Researcher: The target is a response regulator transcription factor from Erythrobacteraceae, possibly a single domain of it.

Target sequence: MLPTEGIVLVRDEENGEPVRMVRNLADRGAWLPVVATSADPRPGRVVEAIKNGAFDYLRLPLREDRLQKAVVRILEEAQSYILARRKITEARNRIASLSPREREVLDWLTEGRSNKMIAHELRISPRTVEIHRANMMNKLGAHHPAEAVRICIEAGLDDVRQVSAA

Starting minibinder: MRARRVELDFDADGRVTRQSGRLSEESERWVRDVKSVLFRLFRRRGLGSPPRKVYVIEDESDDDGRPTLVLIIPLA

In silico complex, binder last:
């Protein structure tokens, strides 16, 4: 049984264990900071773990000063970290509820296209675009296009390719 | 594939008062090191009581005999 608050330490045996742990915790609704550890941390593995949501990465054997710094950081930042991870997951779930057409409209909207331009690109009427857009906005819980774009950006925050698209 | 979970309970001085199963020497060292830092940190920083429970997960997945180690430390 997973606690609601705590610290998770995971040994990285080069099989993606830290990333899998972050994913598993998120899937179960448990927003616990994950600290990866390794006897031989490779820079590429460290970067991958951090980019995919690990809170920190420590070398083994654990040095007291390093563990203390990581724990202090977790205690000071854990609430913000938990809220950020929750936001990303919620945004992704809302986007996953869209139909293929609604998703296409969202994608073009994030590129700044008007309804007329979207209708042209999708070879459907502007009225049909308005219907898909209204349904999309309702499923996202968005009241205007800027909110829909923000949700799309939040869903991509763990995707390095698109994080800076603002 | 089955992971084995061991629970450890500690008293206020950091002594183990209950252990639900056997741990590898590596896991025992890991728990000891982490516990020592956490007890010192919580007392010095006035963060309340140090953690009184730790879960250790030893994943028995590989033929190499190297269990995957996960340490879960609930905070009060």
């Amino acid at each position: 049984m997973l606690p609601t608050e705590g610290i998770v330490l995971v040994r990285d045996e080069e099989n993606g264990e830290p990333v899998r742990m972050v994913r598993n915790l998120a899937d179960r609704g448990a927003w616990l900071p994950v600290v990866a550890t390794s006897a031989d941390p490779r820079p590429g593995r460290v970067v991958e773990a951090i980019k995919n949501g690990a809170f920190d990465y420590l070398r083994l054997p654990l040095r007291e000063d390093r563990l203390q710094k990581a724990v202090v950081r977790i205690l000071e930042e854990a609430q913000s970290y938990i809220l950020a991870r929750r936001k990303i997951t919620e945004a992704r779930n809302r986007i996953a509820s869209l139909s293929p057409r609604e998703r296409e409209v969202l994608d073009w909207l994030t590129e700044g296209r008007s309804n007329k331009m979207i209708a042209h690109e999708l070879r459907i009427s502007p009225r049909t675009v308005e219907i898909h857009r209204a349904n999309m906005m309702n499923k996202l819980g968005a009241h205007h296009p800027a909110e829909a774009v923000r949700i799309c950006i939040e869903a991509g925050l763990d995707d390095v390719r698109q994080v800076s698209a603002a | 594939m089955r992971a084995r979970r061991v629970e450890l309970d500690f008293d206020a001085d950091g002594r183990v008062t209950r252990q639900s199963g056997r741990l590898s020497e590596e896991s025992e060292r890991w728990v000891r090191d982490v516990k020592s830092v956490l007890f010192r940190l919580f007392r010095r920083r006035g963060l309340g009581s140090p953690p009184r429970k730790v879960y250790v997960i030893e994943d028995e997945s590989d033929d190499d005999g190297r269990p995957t180690l996960v340490l879960i430390i609930p905070l009060a």

The structures here are computed rather than measured, so every effect on binding is a prediction.

I'm tempted to drop the first trial, the binder's Y55->F + T68->I. Would I miss a better predicted binder?

Modeller: No, predicted binding declines. Both strand positions lose a hydroxyl. F55 settles against target P3, where tyrosine only brushed M1, and I68 trades target E17 for V10. Binder L75 also loses its backbone hydrogen bond to target E5, which may outweigh the new packing. The starting design remains the reference.

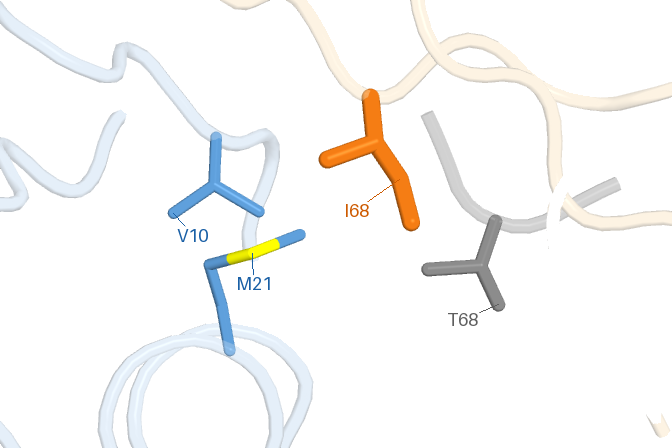
T68->I near target V10 and M21, with the old binder overlaid on the new pose; close-ups show old side chains gray, new ones orange and target residues blue. The close-ups each come from a single predicted structure, whose polar contacts are dashed; the discussion ignores those that don't recur across predictions.

Researcher: Does L71->N retain, exceed or fall short of the reference's predicted binding?

Modeller: It falls short. Leucine, in the binder's fourth strand, lies against target L9 and pairs with its backbone. Asparagine does neither, touching target P3 instead, and binder L69 loses its backbone bond to target R11. A polar side chain seems to unsettle the strand pairing.

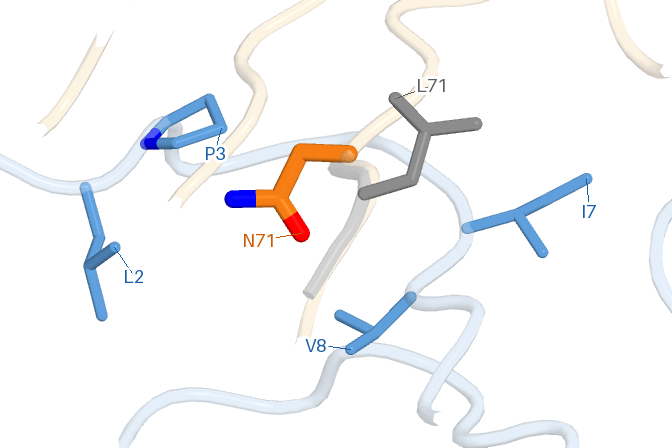
L71->N with target L2, P3, I7 and V8, the old binder overlaid on the new pose.

Researcher: After V34->A, does predicted binding go down?

Modeller: Yes, it does. Valine, on the binder's first helix, nestles against target L9 and L62. Alanine hardly reaches either, probably leaving this hydrophobic patch underfilled.

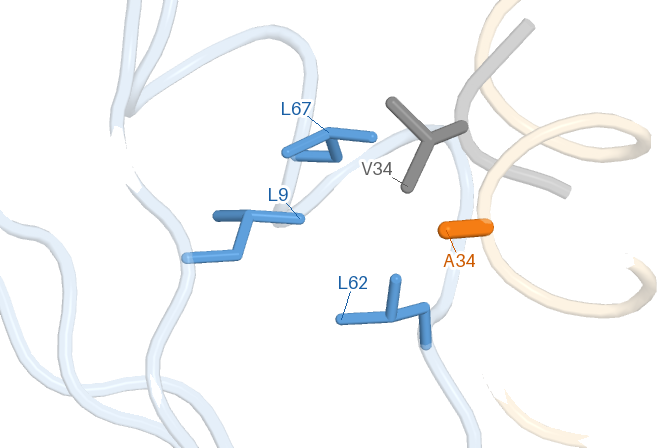
V34->A with target L9, L62 and L67.

Researcher: Up, down or flat: predicted binding after L71->K?

Modeller: Down. Lysine keeps both the backbone bond and the packing with target L9, but binder T68, P74 and L75 lose their respective links to target E17, P3 and E5. A charge beside a hydrophobic surface may loosen the strand at both ends.

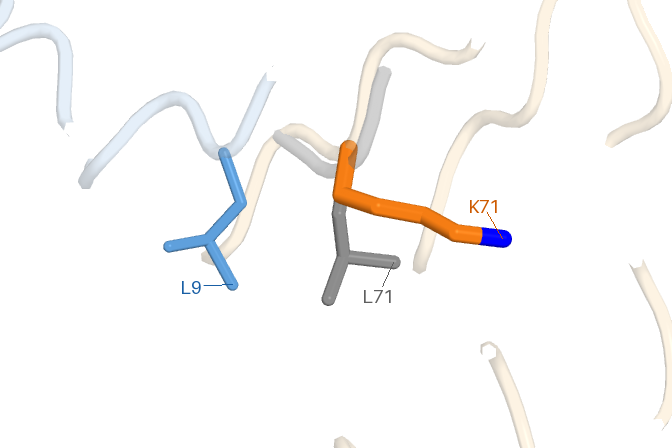
L71->K beside target L9.

Researcher: Would skipping D62->E cost me a better predicted binder?

Modeller: No, it is expected to bind about the same. This loop aspartate only grazes target N15, and the longer glutamate finds no lasting partner, so little seems at stake. The reference stays.

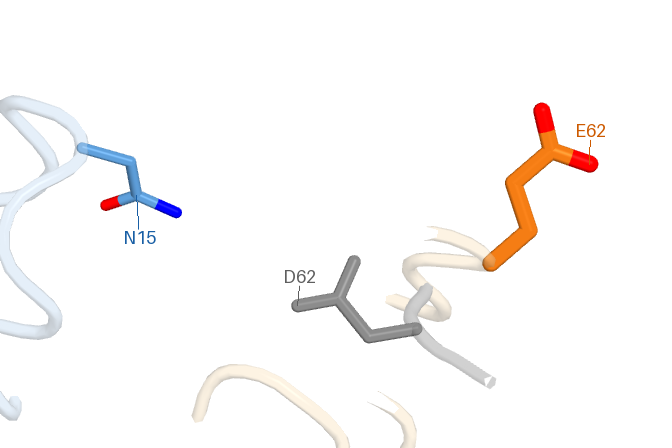
D62->E near target N15.

Researcher: How does I72->V + A76->G compare with the reference?

Modeller: It retains the predicted binding. On the fourth strand, the smaller V72 keeps target P3 but loses V8, while terminal G76 gives up a faint touch on target E5. Binder V70 switches from target V10 to V8, and binder F42 gains target V71, perhaps offsetting the lost backbone bond between binder L69 and target R11. Neither change is kept.

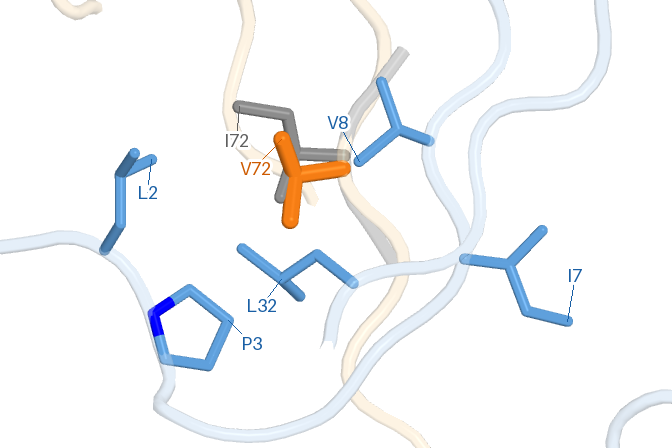
I72->V with target L2, P3, I7, V8 and L32.

Researcher: Does I73->E lower predicted binding?

Modeller: Yes. Isoleucine, on the same strand, pairs with the backbone of target I7 and rests on L9. Glutamate loses both and merely skims target E5 and G6. The pose shifts, with binder T68 replacing L69 as the backbone partner of target R11. A carboxylate probably cannot settle into this hydrophobic site.

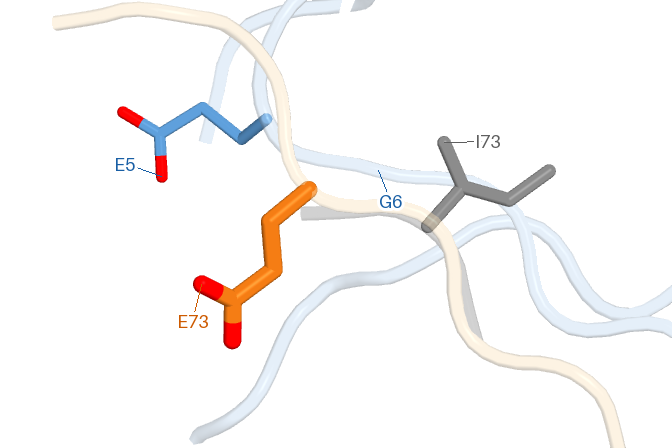
I73->E near target E5 and G6, the old binder overlaid on the new pose.

Researcher: L41->T + F42->H: is the prediction up, down or flat?

Modeller: Down. Both sit on the first helix. Leucine reaches target Q68 and V71, whereas the shorter threonine meets E64 instead. Neither residue at 42 has a stable partner, and binder L75 loses its backbone bond to target E5. Lost hydrophobic packing is a plausible cause, though the changes cannot be separated.

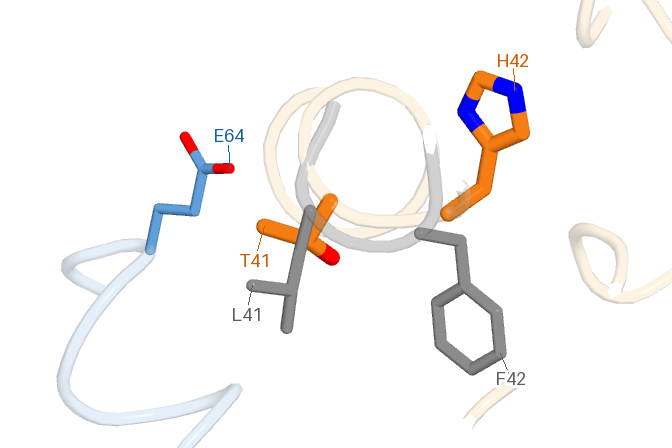
L41->T + F42->H with target E64, the old binder overlaid on the new pose.

Researcher: If I leave out V37->L, do I miss a better binder?

Modeller: Yes, keep it; it is predicted to bind better. Valine on the first helix contacts target E64 and L67. Leucine holds both and extends to L62, apparently filling more of the hydrophobic patch. This becomes the reference.

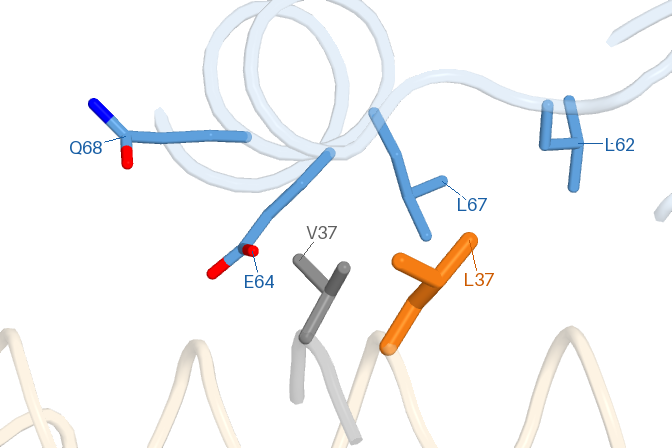
V37->L with target L62, E64, L67 and Q68.

Researcher: Does R40->H match, beat or trail that reference?

Modeller: It matches it in predicted binding. The helix arginine forms a salt bridge with target E64, while histidine hydrogen-bonds to that glutamate and leans against it. A neutral polar partner may be enough here. The reference keeps arginine.

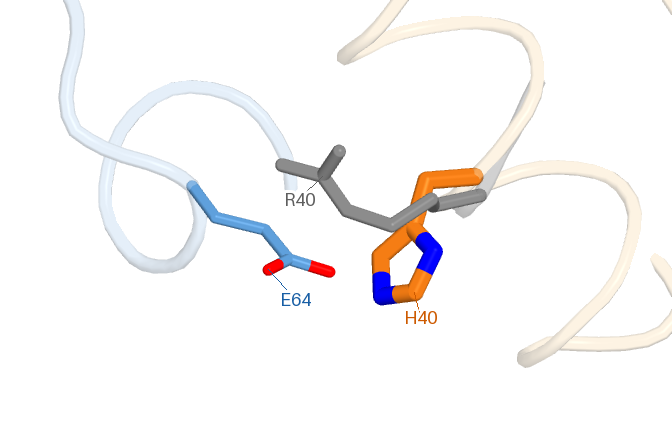
R40->H beside target E64.

Researcher: With R45->S + S61->D, does predicted binding fall?

Modeller: No, it stays level. Serine on the first helix gives up most of arginine's contact with target Q68, and loop position 61 has no regular partner either way. Binder L47 gains target V72, possibly compensating. The reference is unchanged.

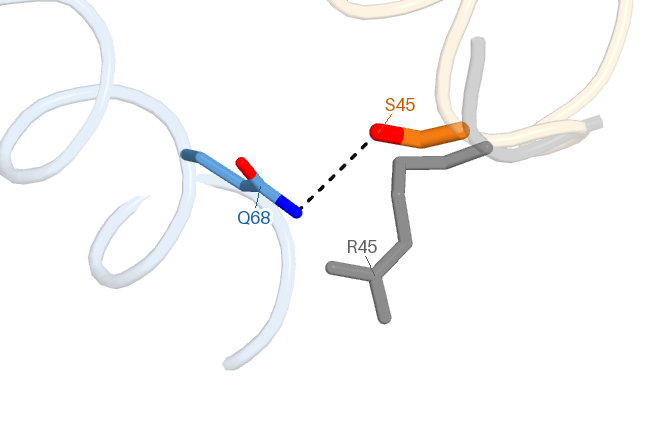
R45->S near target Q68.

Researcher: Which way does predicted binding move after W30->V + I72->S?

Modeller: Far down. The helix tryptophan covers target L9 and R11, and valine holds neither. On the strand, S72 keeps target P3 and hydrogen-bonds to the backbone of E5, but loses V8. Binder L47, P74 and L75 also let go of target L75, P3 and E5, respectively. Removing so much hydrophobic bulk probably hurts, though either change could dominate.

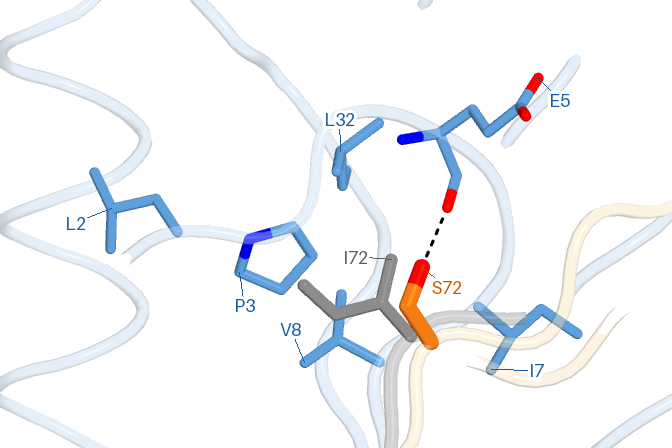
I72->S with target L2, P3, E5, I7, V8 and L32.

Researcher: I'm inclined to set aside L47->F + L71->E. Would I be losing an improvement?

Modeller: No, predicted binding declines sharply. In the reference, loop residue L47 touches target L75, and strand residue L71 pairs with target L9. The variant cannot be placed reliably, so its contacts are unknown. Trouble from glutamate would fit the asparagine and lysine results at 71, but phenylalanine may contribute.

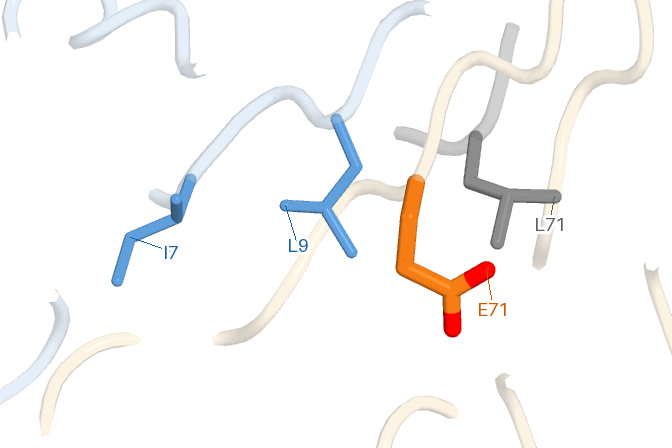
L71->E with target I7 and L9.

Researcher: Where does R45->A + V70->T stand against the reference?

Modeller: It exceeds it in predicted binding. Alanine on the helix keeps only a trace of arginine's contact with target Q68. Threonine, branched like valine and well suited to a strand, preserves the packing on target V10 and M21. Binder L41 gains target L67, which may help, but neither change can be credited alone. Both enter the reference.

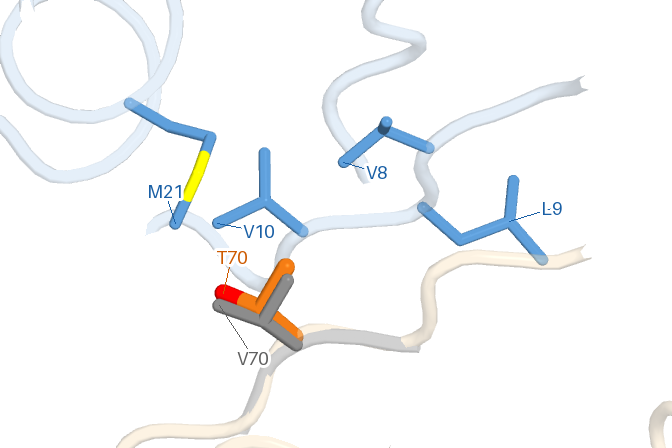
V70->T with target V8, L9, V10 and M21.

Researcher: Is binding predicted to go down after T68->G + L69->I?

Modeller: No, it goes up instead. Early in the fourth strand, glycine gives up threonine's hydrogen bond and packing with target E17, while I69 keeps leucine's backbone bond and packing with target R11. Binder I73 loses target L9, and binder R66 approaches the similarly charged target R11. These contacts don't explain the gain, though isoleucine generally favors strands. Both changes are carried forward.

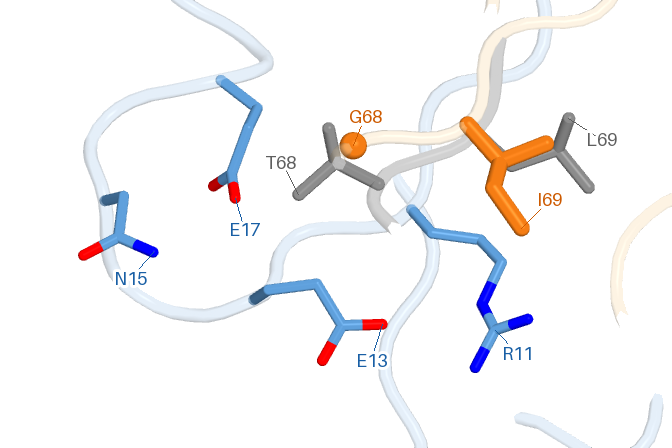
T68->G + L69->I with target R11, E13, N15 and E17.

Researcher: Up, down or flat for the prediction with I73->N?

Modeller: Steeply down. The reference isoleucine lies against target I7 and bonds to its backbone; with asparagine, no dependable pose emerges. Together with the glutamate result, this suggests that the position needs a hydrophobic side chain, and that avoiding charge is not enough.

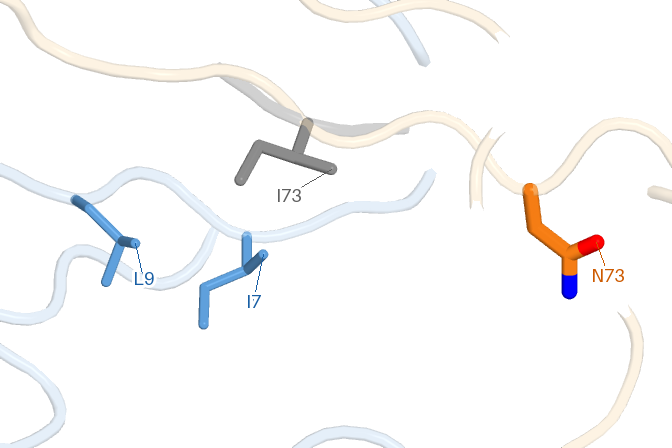
I73->N with target I7 and L9, the variant overlaid on the earlier design's pose.

Researcher: Would dropping W30->Y + R32->A mean missing a better binder?

Modeller: No, predicted binding is about the same. Tyrosine exchanges tryptophan's packing on target L9, V10 and R11 for a hydrogen bond to T37, and binder I73 regains target L9. Position 32, on the same helix, holds no persistent contact either way. Another aromatic seems tolerable at 30, but the reference stays.

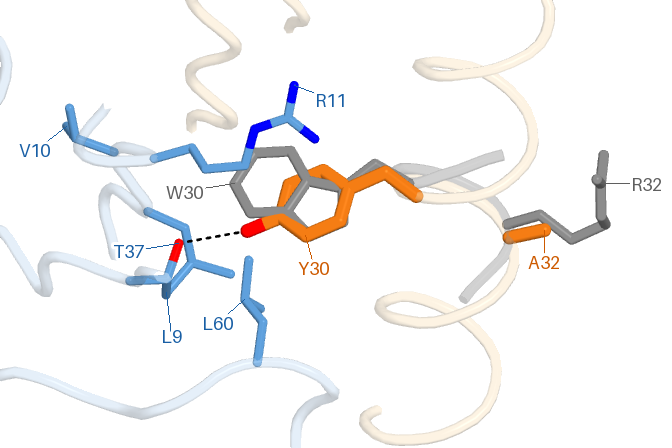
W30->Y + R32->A with target L9, V10, R11, T37 and L60.

Researcher: Does E26->D retain, exceed or fall short of the reference's predicted binding?

Modeller: It retains it. The shorter acid on the first helix preserves the salt bridge to target R11. It loses packing there but escapes the nearby negative charge of target E13, and binder Y55 gains target P3. These effects may cancel, and glutamate stays.

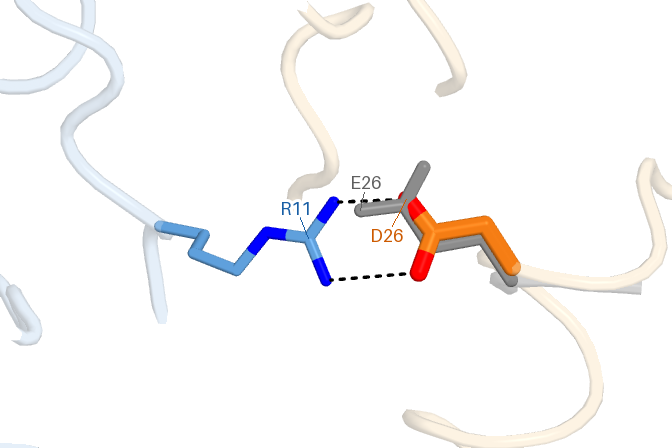
E26->D beside target R11.

Researcher: Which design is best overall?

Modeller: The one carrying V37->L + R45->A + T68->G + L69->I + V70->T. It is predicted to bind far better than the start, with a confidently modelled interface.

Final sequence: MRARRVELDFDADGRVTRQSGRLSEESERWVRDVKSLLFRLFRRAGLGSPPRKVYVIEDESDDDGRPGITLIIPLA

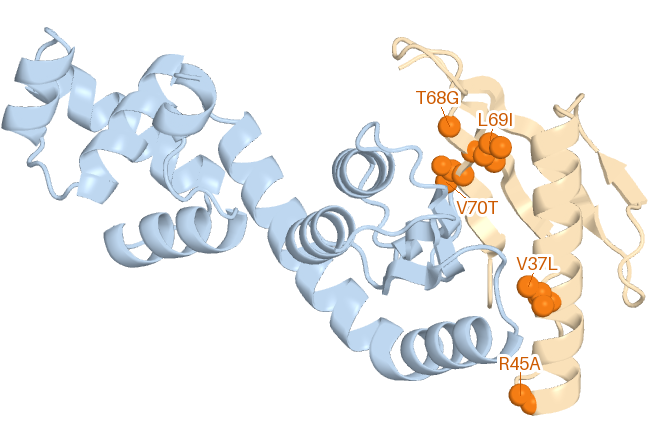
The final complex, with the target pale blue, the binder pale orange and side chains that differ from the start as orange spheres.

Researcher: What does this target want from a binder?

Modeller: The predictions favor a strand paired along the target's backbone, with binder 69, 71, 73 and 75 bonding to target R11, L9, I7 and E5. They favor hydrophobic leucine at 71 and isoleucine at 73, and disfavor polar or charged replacements at either. Threonine suits 70, against target V10 and M21, and isoleucine or valine suits 72, beside target P3.

On the binder's helix, they favor an aromatic at 30, valine over alanine at 34, and leucines at 37 and 41, together covering target L9, L62, L67 and V71. Shrinking these side chains looks risky, although 30 and 41 are only altered alongside other changes. The polar contacts appear more forgiving: either acid at binder 26 serves target R11, and arginine or histidine at binder 40 serves target E64.